The surface covered by the binder joined a largely nonpolar stretch of helix to neighbouring strands and to loops rich in charged and polar residues. It belonged to a putative restriction endonuclease domain-containing protein from Planctomycetaceae, of which the sequence used may be a single domain.

Target sequence: MAIAEQTATKMTVEEFLLIADEEGTHRELIDGELREYDVTTRNPRHSVAIACTTFVLRKWLKSQSQKIGVIACGDARCRLNLDLESVVGIDVAYFEGEEAIRQFHEEPYFSGPPTLAVEVLSSSDVHENVIEKSQKYLAVETKMLWIVDPDLQTVMILKPNAEPVLFNKTQRLNALEELPGFDVAVRELFEP

The binder was a minibinder of 64 residues, in which a short leading loop ran into two helices.

Starting design: MNINDKTSPTYIALVLLLIASAIIRYGEKQIRKNFSKEKRKEAFEKLDELRQKLVDAIQYIIKN

The predicted pose of the binder on its target:
């Protein structure tokens, strides 16, 4: 079956928010183009990785005397950049600063770019979409993107102006300028 | 960053990761489908060996 898709008129964030929560479909906005996805459940490895990653990041943030911000998970709604018509859901995110706390109280989304975006791979991911979204995060100057892979038990770290780095399950995530004092064994993200 | 730059280190790293991940998922699915309970432990151990080798190779390739 050929999928015939009409060229969509560009959509603003304001227009997107009017339909974002309509039932039956998960929606994102990428450079004014509406993206619609089937709603699926997540397998145990994916959901546990989300929980573990959220836990270690939130534990880290609470241990910081000088950091203020929000750790969010569960498809956290983020407008990637005020100059773009892009609103995505993030698996786990760190939004640094007091403005993130205000947005938590007052806004229907977090304003990005996040300090850290975490995307946990699932079997339902289309490879081209993962690549596109990763490139969008980097293009808006997200300081750090983690690609967490429960099948390989790895964390790939991507930054706008740096070479990618892959960590395996025997290594530790540490010495991250964006997360001072963060020091966690990679295996902790995957162990229940 | 050029979203269509298929020669970028980031693009290459993502492609390698996604392909390796798919290989492991396919292997696990086939073991669950086609192996008896008695043989599954050894089959998963062999697949874990493959997983480690794939990750090592990707780390080597993207390190420069």

In the starting model, the first binder helix set L14 and L18 against the target's helix, where I131 was the central nonpolar contact and H127 and V130 lay close by. L17 reached the target's I147, L152 and M156. Further along, the binder's R25 formed a salt bridge with the target's D151, and E28 formed one with R45. The second binder helix covered the target's outer loops: D48 paired with K169, V55 lay against L152, T154 and N168, and Q59 hydrogen-bonded to the backbone of L166 and to N168 and Q171. The complexes were predicted structures, and the binding labels rested on interface scores calculated from them; nothing was measured. Each variant was compared with the baseline, meaning the best design up to that point.

The first variant, I3L + Y11F, was predicted to bind about as tightly as the baseline, which therefore stayed unchanged. In the binder's leading loop, L3 kept I3's contact with the target's Q135 but lost the one with E132. On the first helix, F11 rested on I131 just as Y11 had. The tyrosine's hydroxyl made no recorded contact, which probably explains why its loss mattered little.

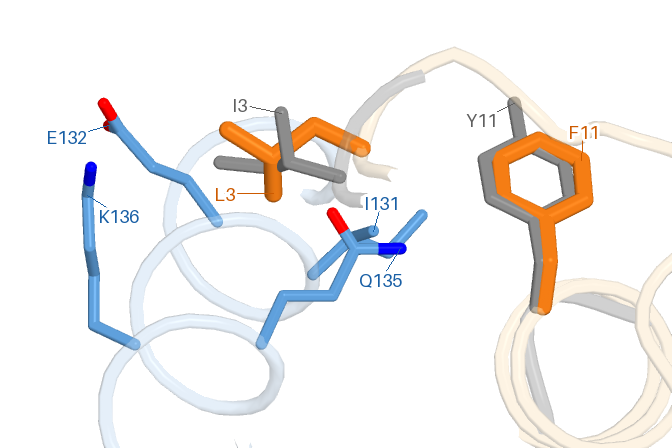
Binder substitutions I3L and Y11F beside the target's I131, E132, Q135 and K136, with the old side chains in gray, the new ones in orange and the target's residues in blue. Throughout, dashed lines are the polar contacts of just the one model drawn; the text goes by what most predictions agree on, which may be fewer bonds.

L17K + A20S, both on the first binder helix, came out far behind in the prediction, and neither was kept. L17 had touched the target's I147, L152 and M156; K17 kept only M156 and gained a salt bridge with D149. S20 still met L152, as A20 had. A charged side chain among nonpolar neighbours probably cost more than the new salt bridge returned, although the pairing leaves the share of A20S open.

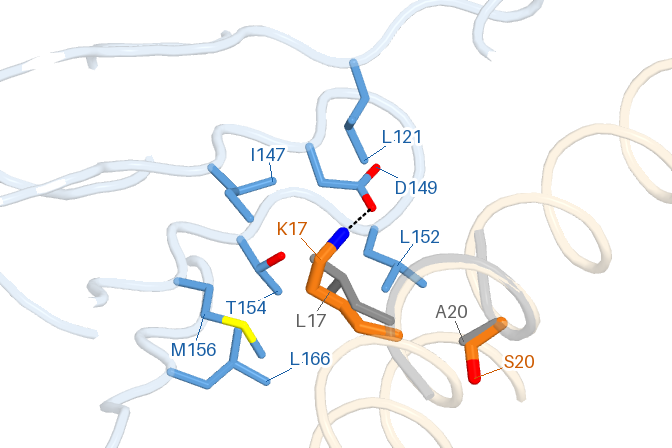
Binder substitutions L17K and A20S near the target's I147, D149, L152 and M156.

M1N + I3L, both in the leading loop, was a better predicted binder and became the new baseline. M1 had lain against the target's Q135 and L138; N1 kept L138 and hydrogen-bonded through its side chain to the backbone of Q135. L3 now touched S134, Q135 and L138. The asparagine's polarity probably suited the exposed backbone there. Since I3L had made no clear difference beside Y11F, M1N may have mattered more, but it was not tested alone.

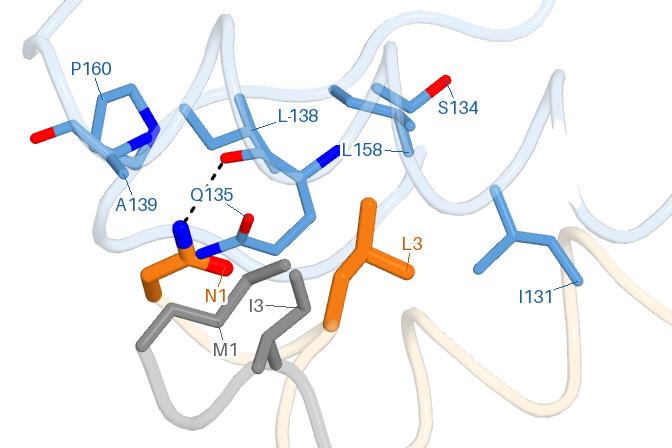
Binder substitutions M1N and I3L near the target's S134, Q135, L138 and P160, with the old binder laid onto the new pose.

L17K + R32D was predicted to bind more weakly than this new baseline, which was retained. K17 again formed a salt bridge with the target's D149 and kept M156 and L166, but gave up I147 and L152. R32, farther along the same helix, had sat near the like-charged R45, and D32 made no steady contact at all. The same cost of placing a charge in a nonpolar setting is the likeliest reading, with the effect of R32D unresolved.

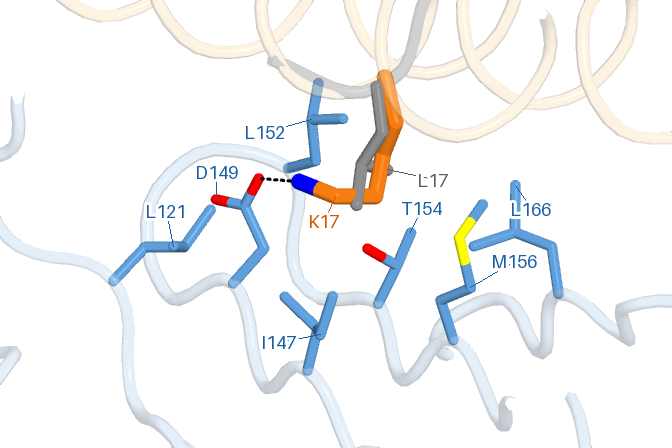
Binder substitution L17K among the target's I147, D149, L152, M156 and L166.

L14Q + R51K, one on each binder helix, was a poorer predicted binder and was not carried forward. Q14 stayed on the target's I131, exchanged I147 for L158 and added a hydrogen bond to S134. K51 kept R51's hydrogen bond to the backbone of D151 and its contact with L152, and gained a hydrogen bond to Q153. With so little lost at position 51, the polar side chain at 14 seems the likelier burden, but the two were not separated.

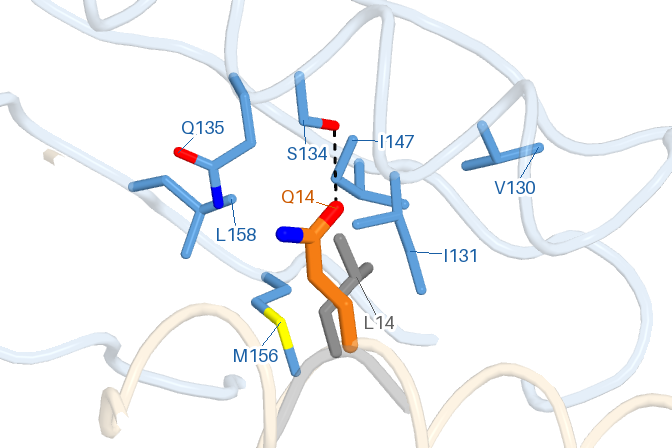
Binder substitution L14Q beside the target's I131, S134, I147 and L158.

V15N + L18S, again on the first helix, was predicted to bind much more weakly, so the baseline stood. V15 had only grazed the target's I131, and N15 did little more. L18 was different: it had touched L121, H127, V130 and I131, whereas S18 kept only H127, with a hydrogen bond to its backbone. The loss of a large nonpolar side chain from this cluster probably accounts for much of the drop.

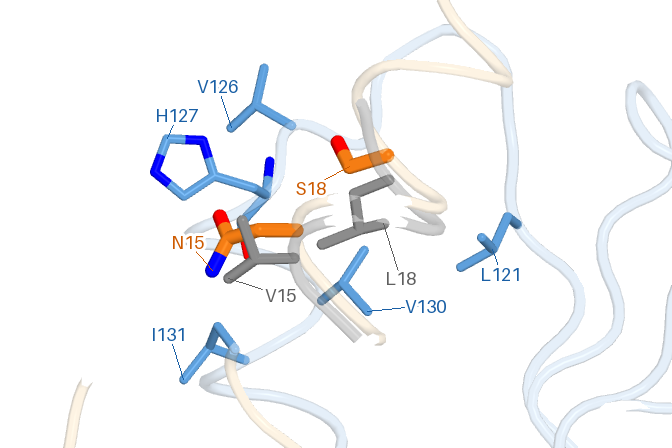
Binder substitutions V15N and L18S near the target's L121, H127, V130 and I131.

Y11R + I62S was expected to reduce affinity, and both substitutions were dropped. R11 still lay against the target's I131 and gained a salt bridge with E128. Near the end of the second helix, S62 kept I62's contact with P164. The direct contacts therefore do not explain the result; smaller losses elsewhere, at the binder's N4 and A13, may have contributed.

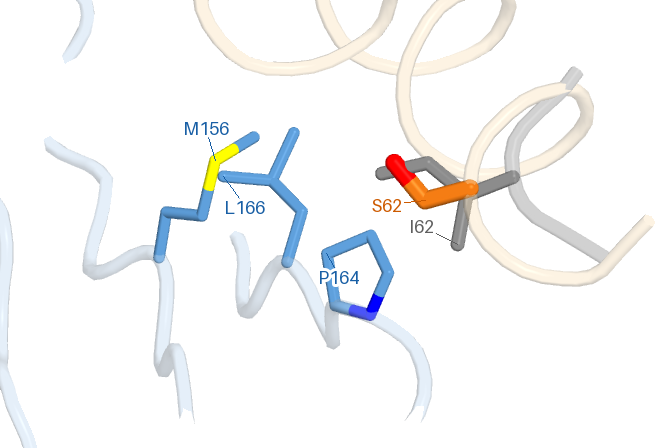
Binder substitution I62S beside the target's M156, P164 and L166.

V55A + Q59N, one helical turn apart on the second helix, came out behind in the prediction and left the baseline as it was. V55 had filled space against the target's L152, T154 and N168, which the smaller A55 hardly reached. N59 kept the hydrogen bond to the backbone of L166 but lost those to N168 and Q171. Both side chains were shorter than the ones they replaced, and that reduced reach is a plausible cause.

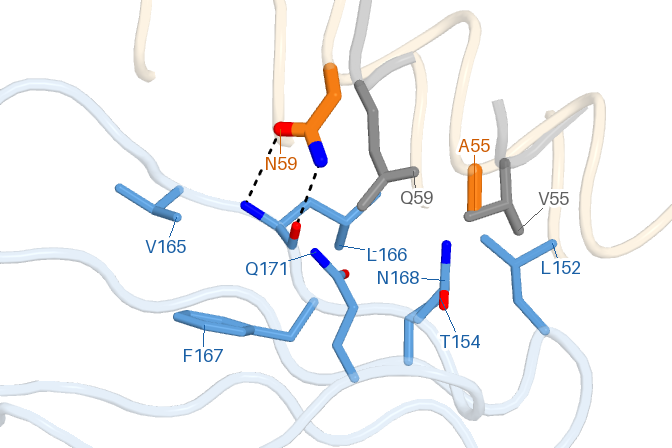
Binder substitutions V55A and Q59N near the target's L152, T154, L166, N168 and Q171.

R51E + Q59E, on the same helix, was predicted to bind more weakly and was set aside. E51 gained a salt bridge with the target's K169 but lost R51's hydrogen bond to the backbone of D151. E59 kept a hydrogen bond to N168 and lost those to the backbone of L166 and to Q171. The new K169 pairing evidently did not compensate in the model for what the two positions gave up together.

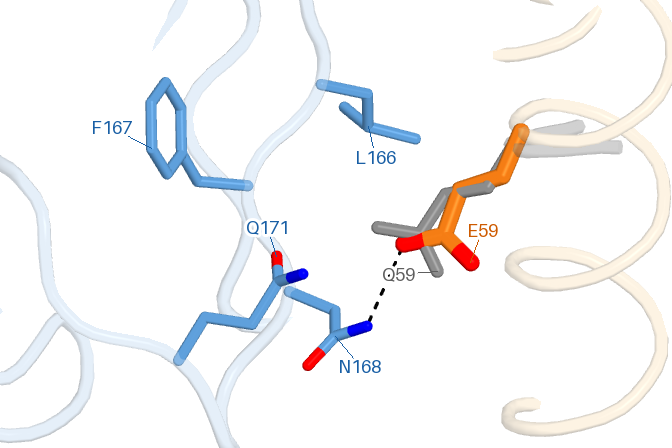
Binder substitution Q59E beside the target's L166, N168 and Q171.

I19L + I62S was a poorer predicted binder, and the baseline did not change. L19, like I19, made only slight contact with the target's H127. S62 touched P164 less than I62 had, and the side chain of R51 moved its hydrogen bond from the backbone of D151 to that of L152. The serine's smaller, polar side chain probably suited P164 less well, though I62S had again arrived with a partner.

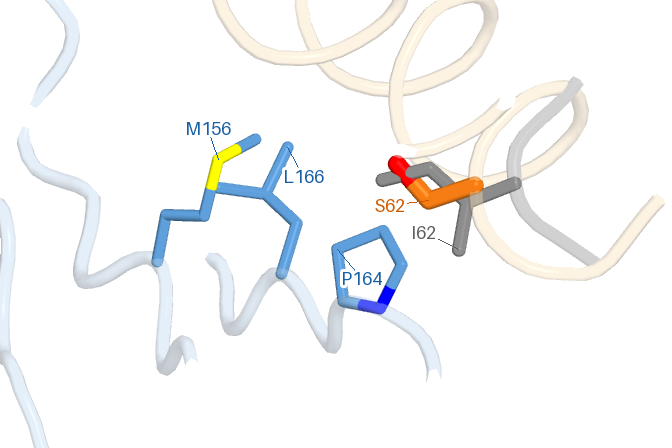
Binder substitution I62S near the target's M156, P164 and L166.

L17S + E28I, both on the first helix, was predicted to bind more tightly, and the pair entered the baseline. S17 only skimmed the target's D149, L152 and M156, where L17 had made fuller contacts that included I147 and L166. I28 gave up E28's salt bridge with R45, but also removed a negative charge from beside D151. Relief of that repulsion may have helped; the contacts alone would not have suggested a gain, and the two effects cannot be divided.

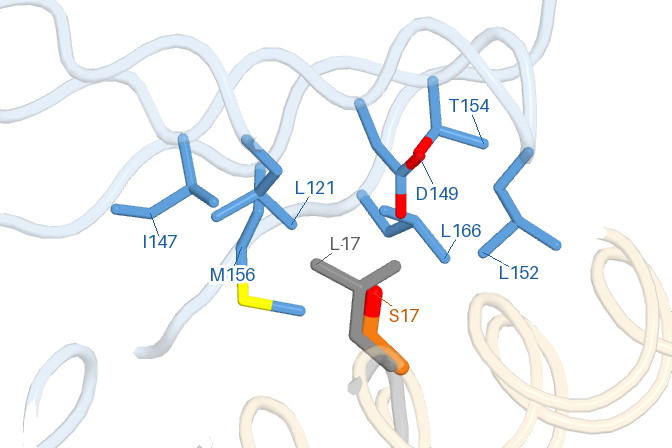
Binder substitution L17S among the target's I147, D149, L152, M156 and L166.

L14E + I19M was predicted to bind far more weakly than the updated baseline, which was kept. E14 still touched the target's I131, added I147 and L158, and hydrogen-bonded to S134. M19 met H127 as lightly as I19 had. In the leading loop, N1 lost its hydrogen bonds to P160 and A162. A negative charge among nonpolar residues at position 14 is the probable main cost, although I19M was present too.

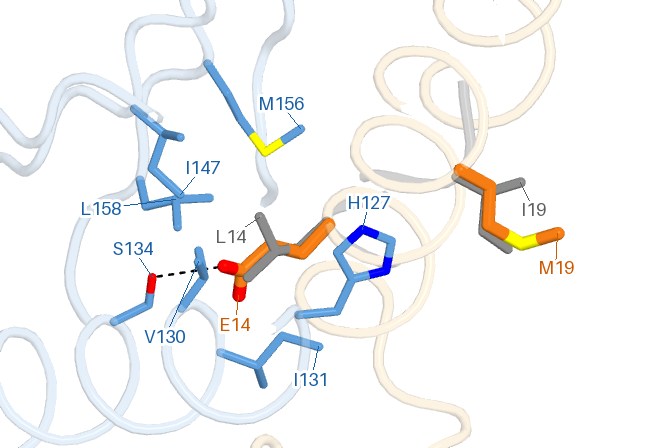
Binder substitutions L14E and I19M near the target's H127, I131, S134, I147 and L158.

T10S + A22S came out level with the baseline, so neither was adopted. At the start of the first helix, S10 turned from the target's L158 to P164. S22 gained a hydrogen bond to H127, which A22 had only brushed. Serine and threonine are both small and carry a hydroxyl, which may be why the first exchange was tolerated; the added hydrogen bond brought no visible benefit.

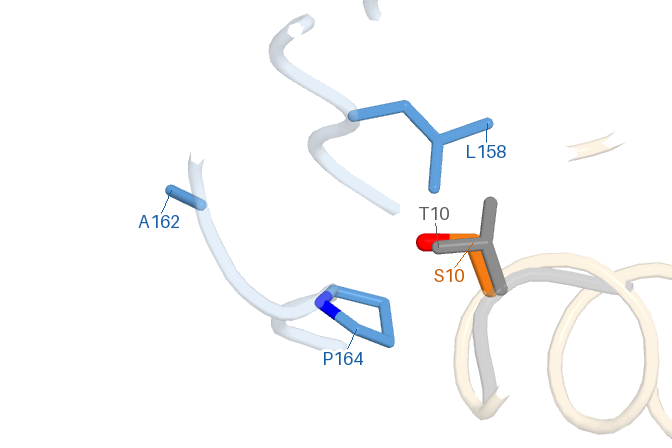
Binder substitution T10S beside the target's L158, A162 and P164.

T10S + F35K was likewise predicted to be about equal to the baseline, and nothing was carried forward. S10 made the same move from the target's L158 to P164. Position 35, in the loop between the binder's helices, had no steady contact with the target as either phenylalanine or lysine, which fits the absence of a clear effect.

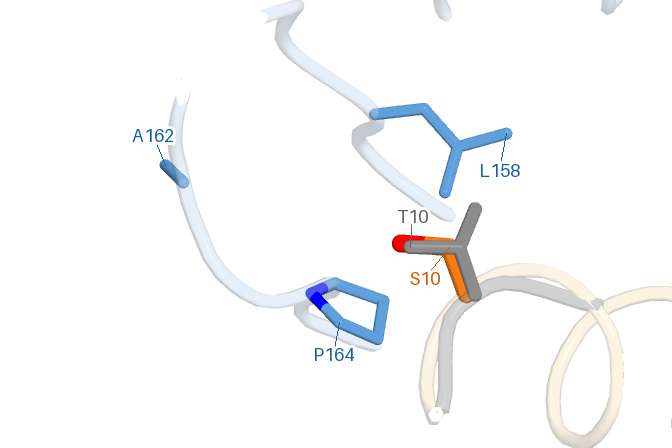
Binder substitution T10S near the target's L158, A162 and P164, here in the variant that also carried F35K.

I19T + S21K, on the first helix, was expected to reduce affinity and was not kept. T19 grazed the target's H127 as I19 had. K21 replaced S21's hydrogen bond to D149 with salt bridges to both D149 and D151, and also touched L121. On contacts alone this looks favorable, so they do not account for the outcome. The binder's L18 did lose L121, and R51 lost Q153.

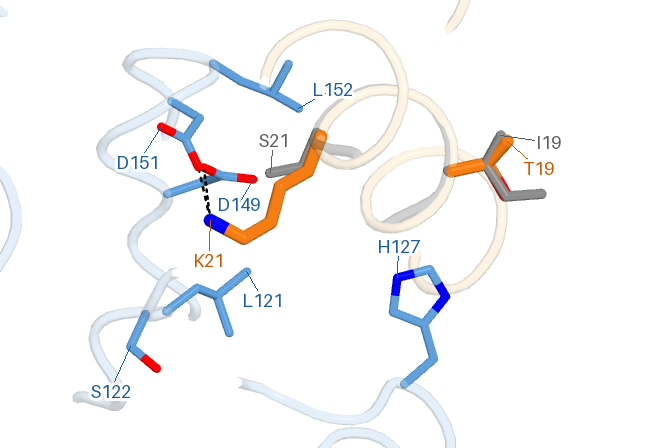
Binder substitutions I19T and S21K near the target's L121, H127, D149 and D151.

A13F + L18Q came out far behind in the prediction, and the baseline remained in place. F13 kept A13's contact with the target's P164 but lost M156. Q18 retained H127 and V130 while losing L121 and I131. A polar side chain was probably a poor substitute for leucine in that nonpolar cluster, though the bulk of F13 may also have contributed.

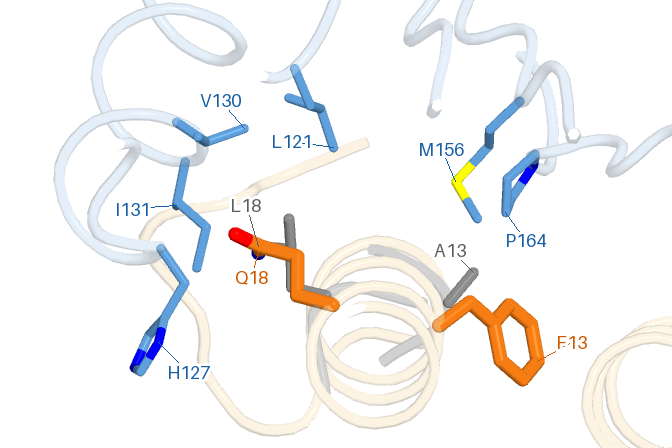
Binder substitutions A13F and L18Q near the target's L121, H127, V130, I131, M156 and P164.

D48Y + Q59R, on the second helix, was a poorer predicted binder and was left out. Y48 made no steady contact, so D48's salt bridge with the target's K169 disappeared. R59 kept hydrogen bonds to the backbone of L166 and to Q171 but lost N168. An uncharged tyrosine cannot replace the charge pairing at K169, which probably explains part of the decline.

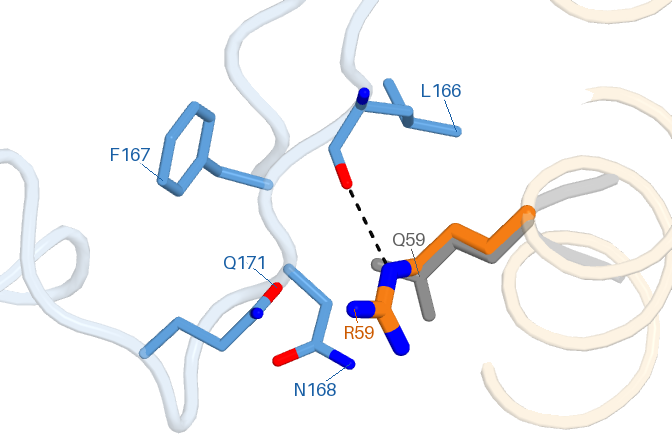
Binder substitution Q59R beside the target's L166, N168 and Q171.

N1Y + I28E was predicted to bind more weakly, and the baseline again stood. N1 had hydrogen-bonded to the target's backbone at K159, P160 and A162; Y1 lost all of these, keeping contact with P160 and adding L138. E28 restored the salt bridge with R45, along with the like charge beside D151. Lost polar contacts and renewed repulsion are both plausible causes, and the pairing does not separate them.

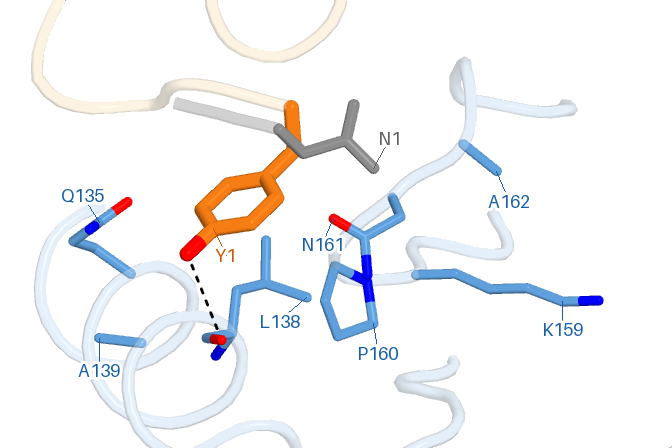
Binder substitution N1Y near the target's L138, K159, P160 and A162.

The best design overall was therefore the baseline carrying M1N + I3L + L17S + E28I, a better predicted binder than the starting design.

Final design: NNLNDKTSPTYIALVLSLIASAIIRYGIKQIRKNFSKEKRKEAFEKLDELRQKLVDAIQYIIKN

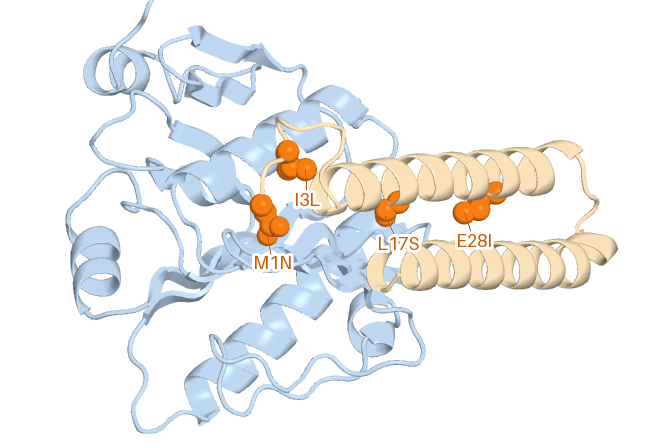
The whole final complex, with the target in pale blue, the binder in pale orange and the side chains that differ from the start as orange spheres.

Taken together, the predictions favored a binder whose first helix met the target's I131 region with nonpolar side chains. Leucine at 18 had the clearest support, since both polar replacements came out far behind, and leucine at 14 also fared better than glutamine or glutamate, although every one of these variants carried a second substitution. Position 11 accepted phenylalanine or tyrosine. Position 17 was poorly served by lysine in two pairings, while a small, neutral serine was acceptable alongside E28I. At 28, near both R45 and D151, isoleucine was favored over glutamate, again only in combination.

Around the outer loops, the favored features were an asparagine at 1 that could hydrogen-bond to the target's backbone, an aspartate at 48 to pair with K169, an arginine at 51 near D151 and L152, a valine at 55, and a glutamine at 59 to reach L166, N168 and Q171 together. Asparagine, glutamate and arginine at 59 each lost part of that network, always beside another change. Isoleucine at 62 was favored over serine, with similar doubt, while threonine and serine at 10 were interchangeable. The main things to avoid were charge or polarity against the nonpolar helix, shortened side chains at the outer loops, and the assumption that a new salt bridge will repay the contacts lost in making it.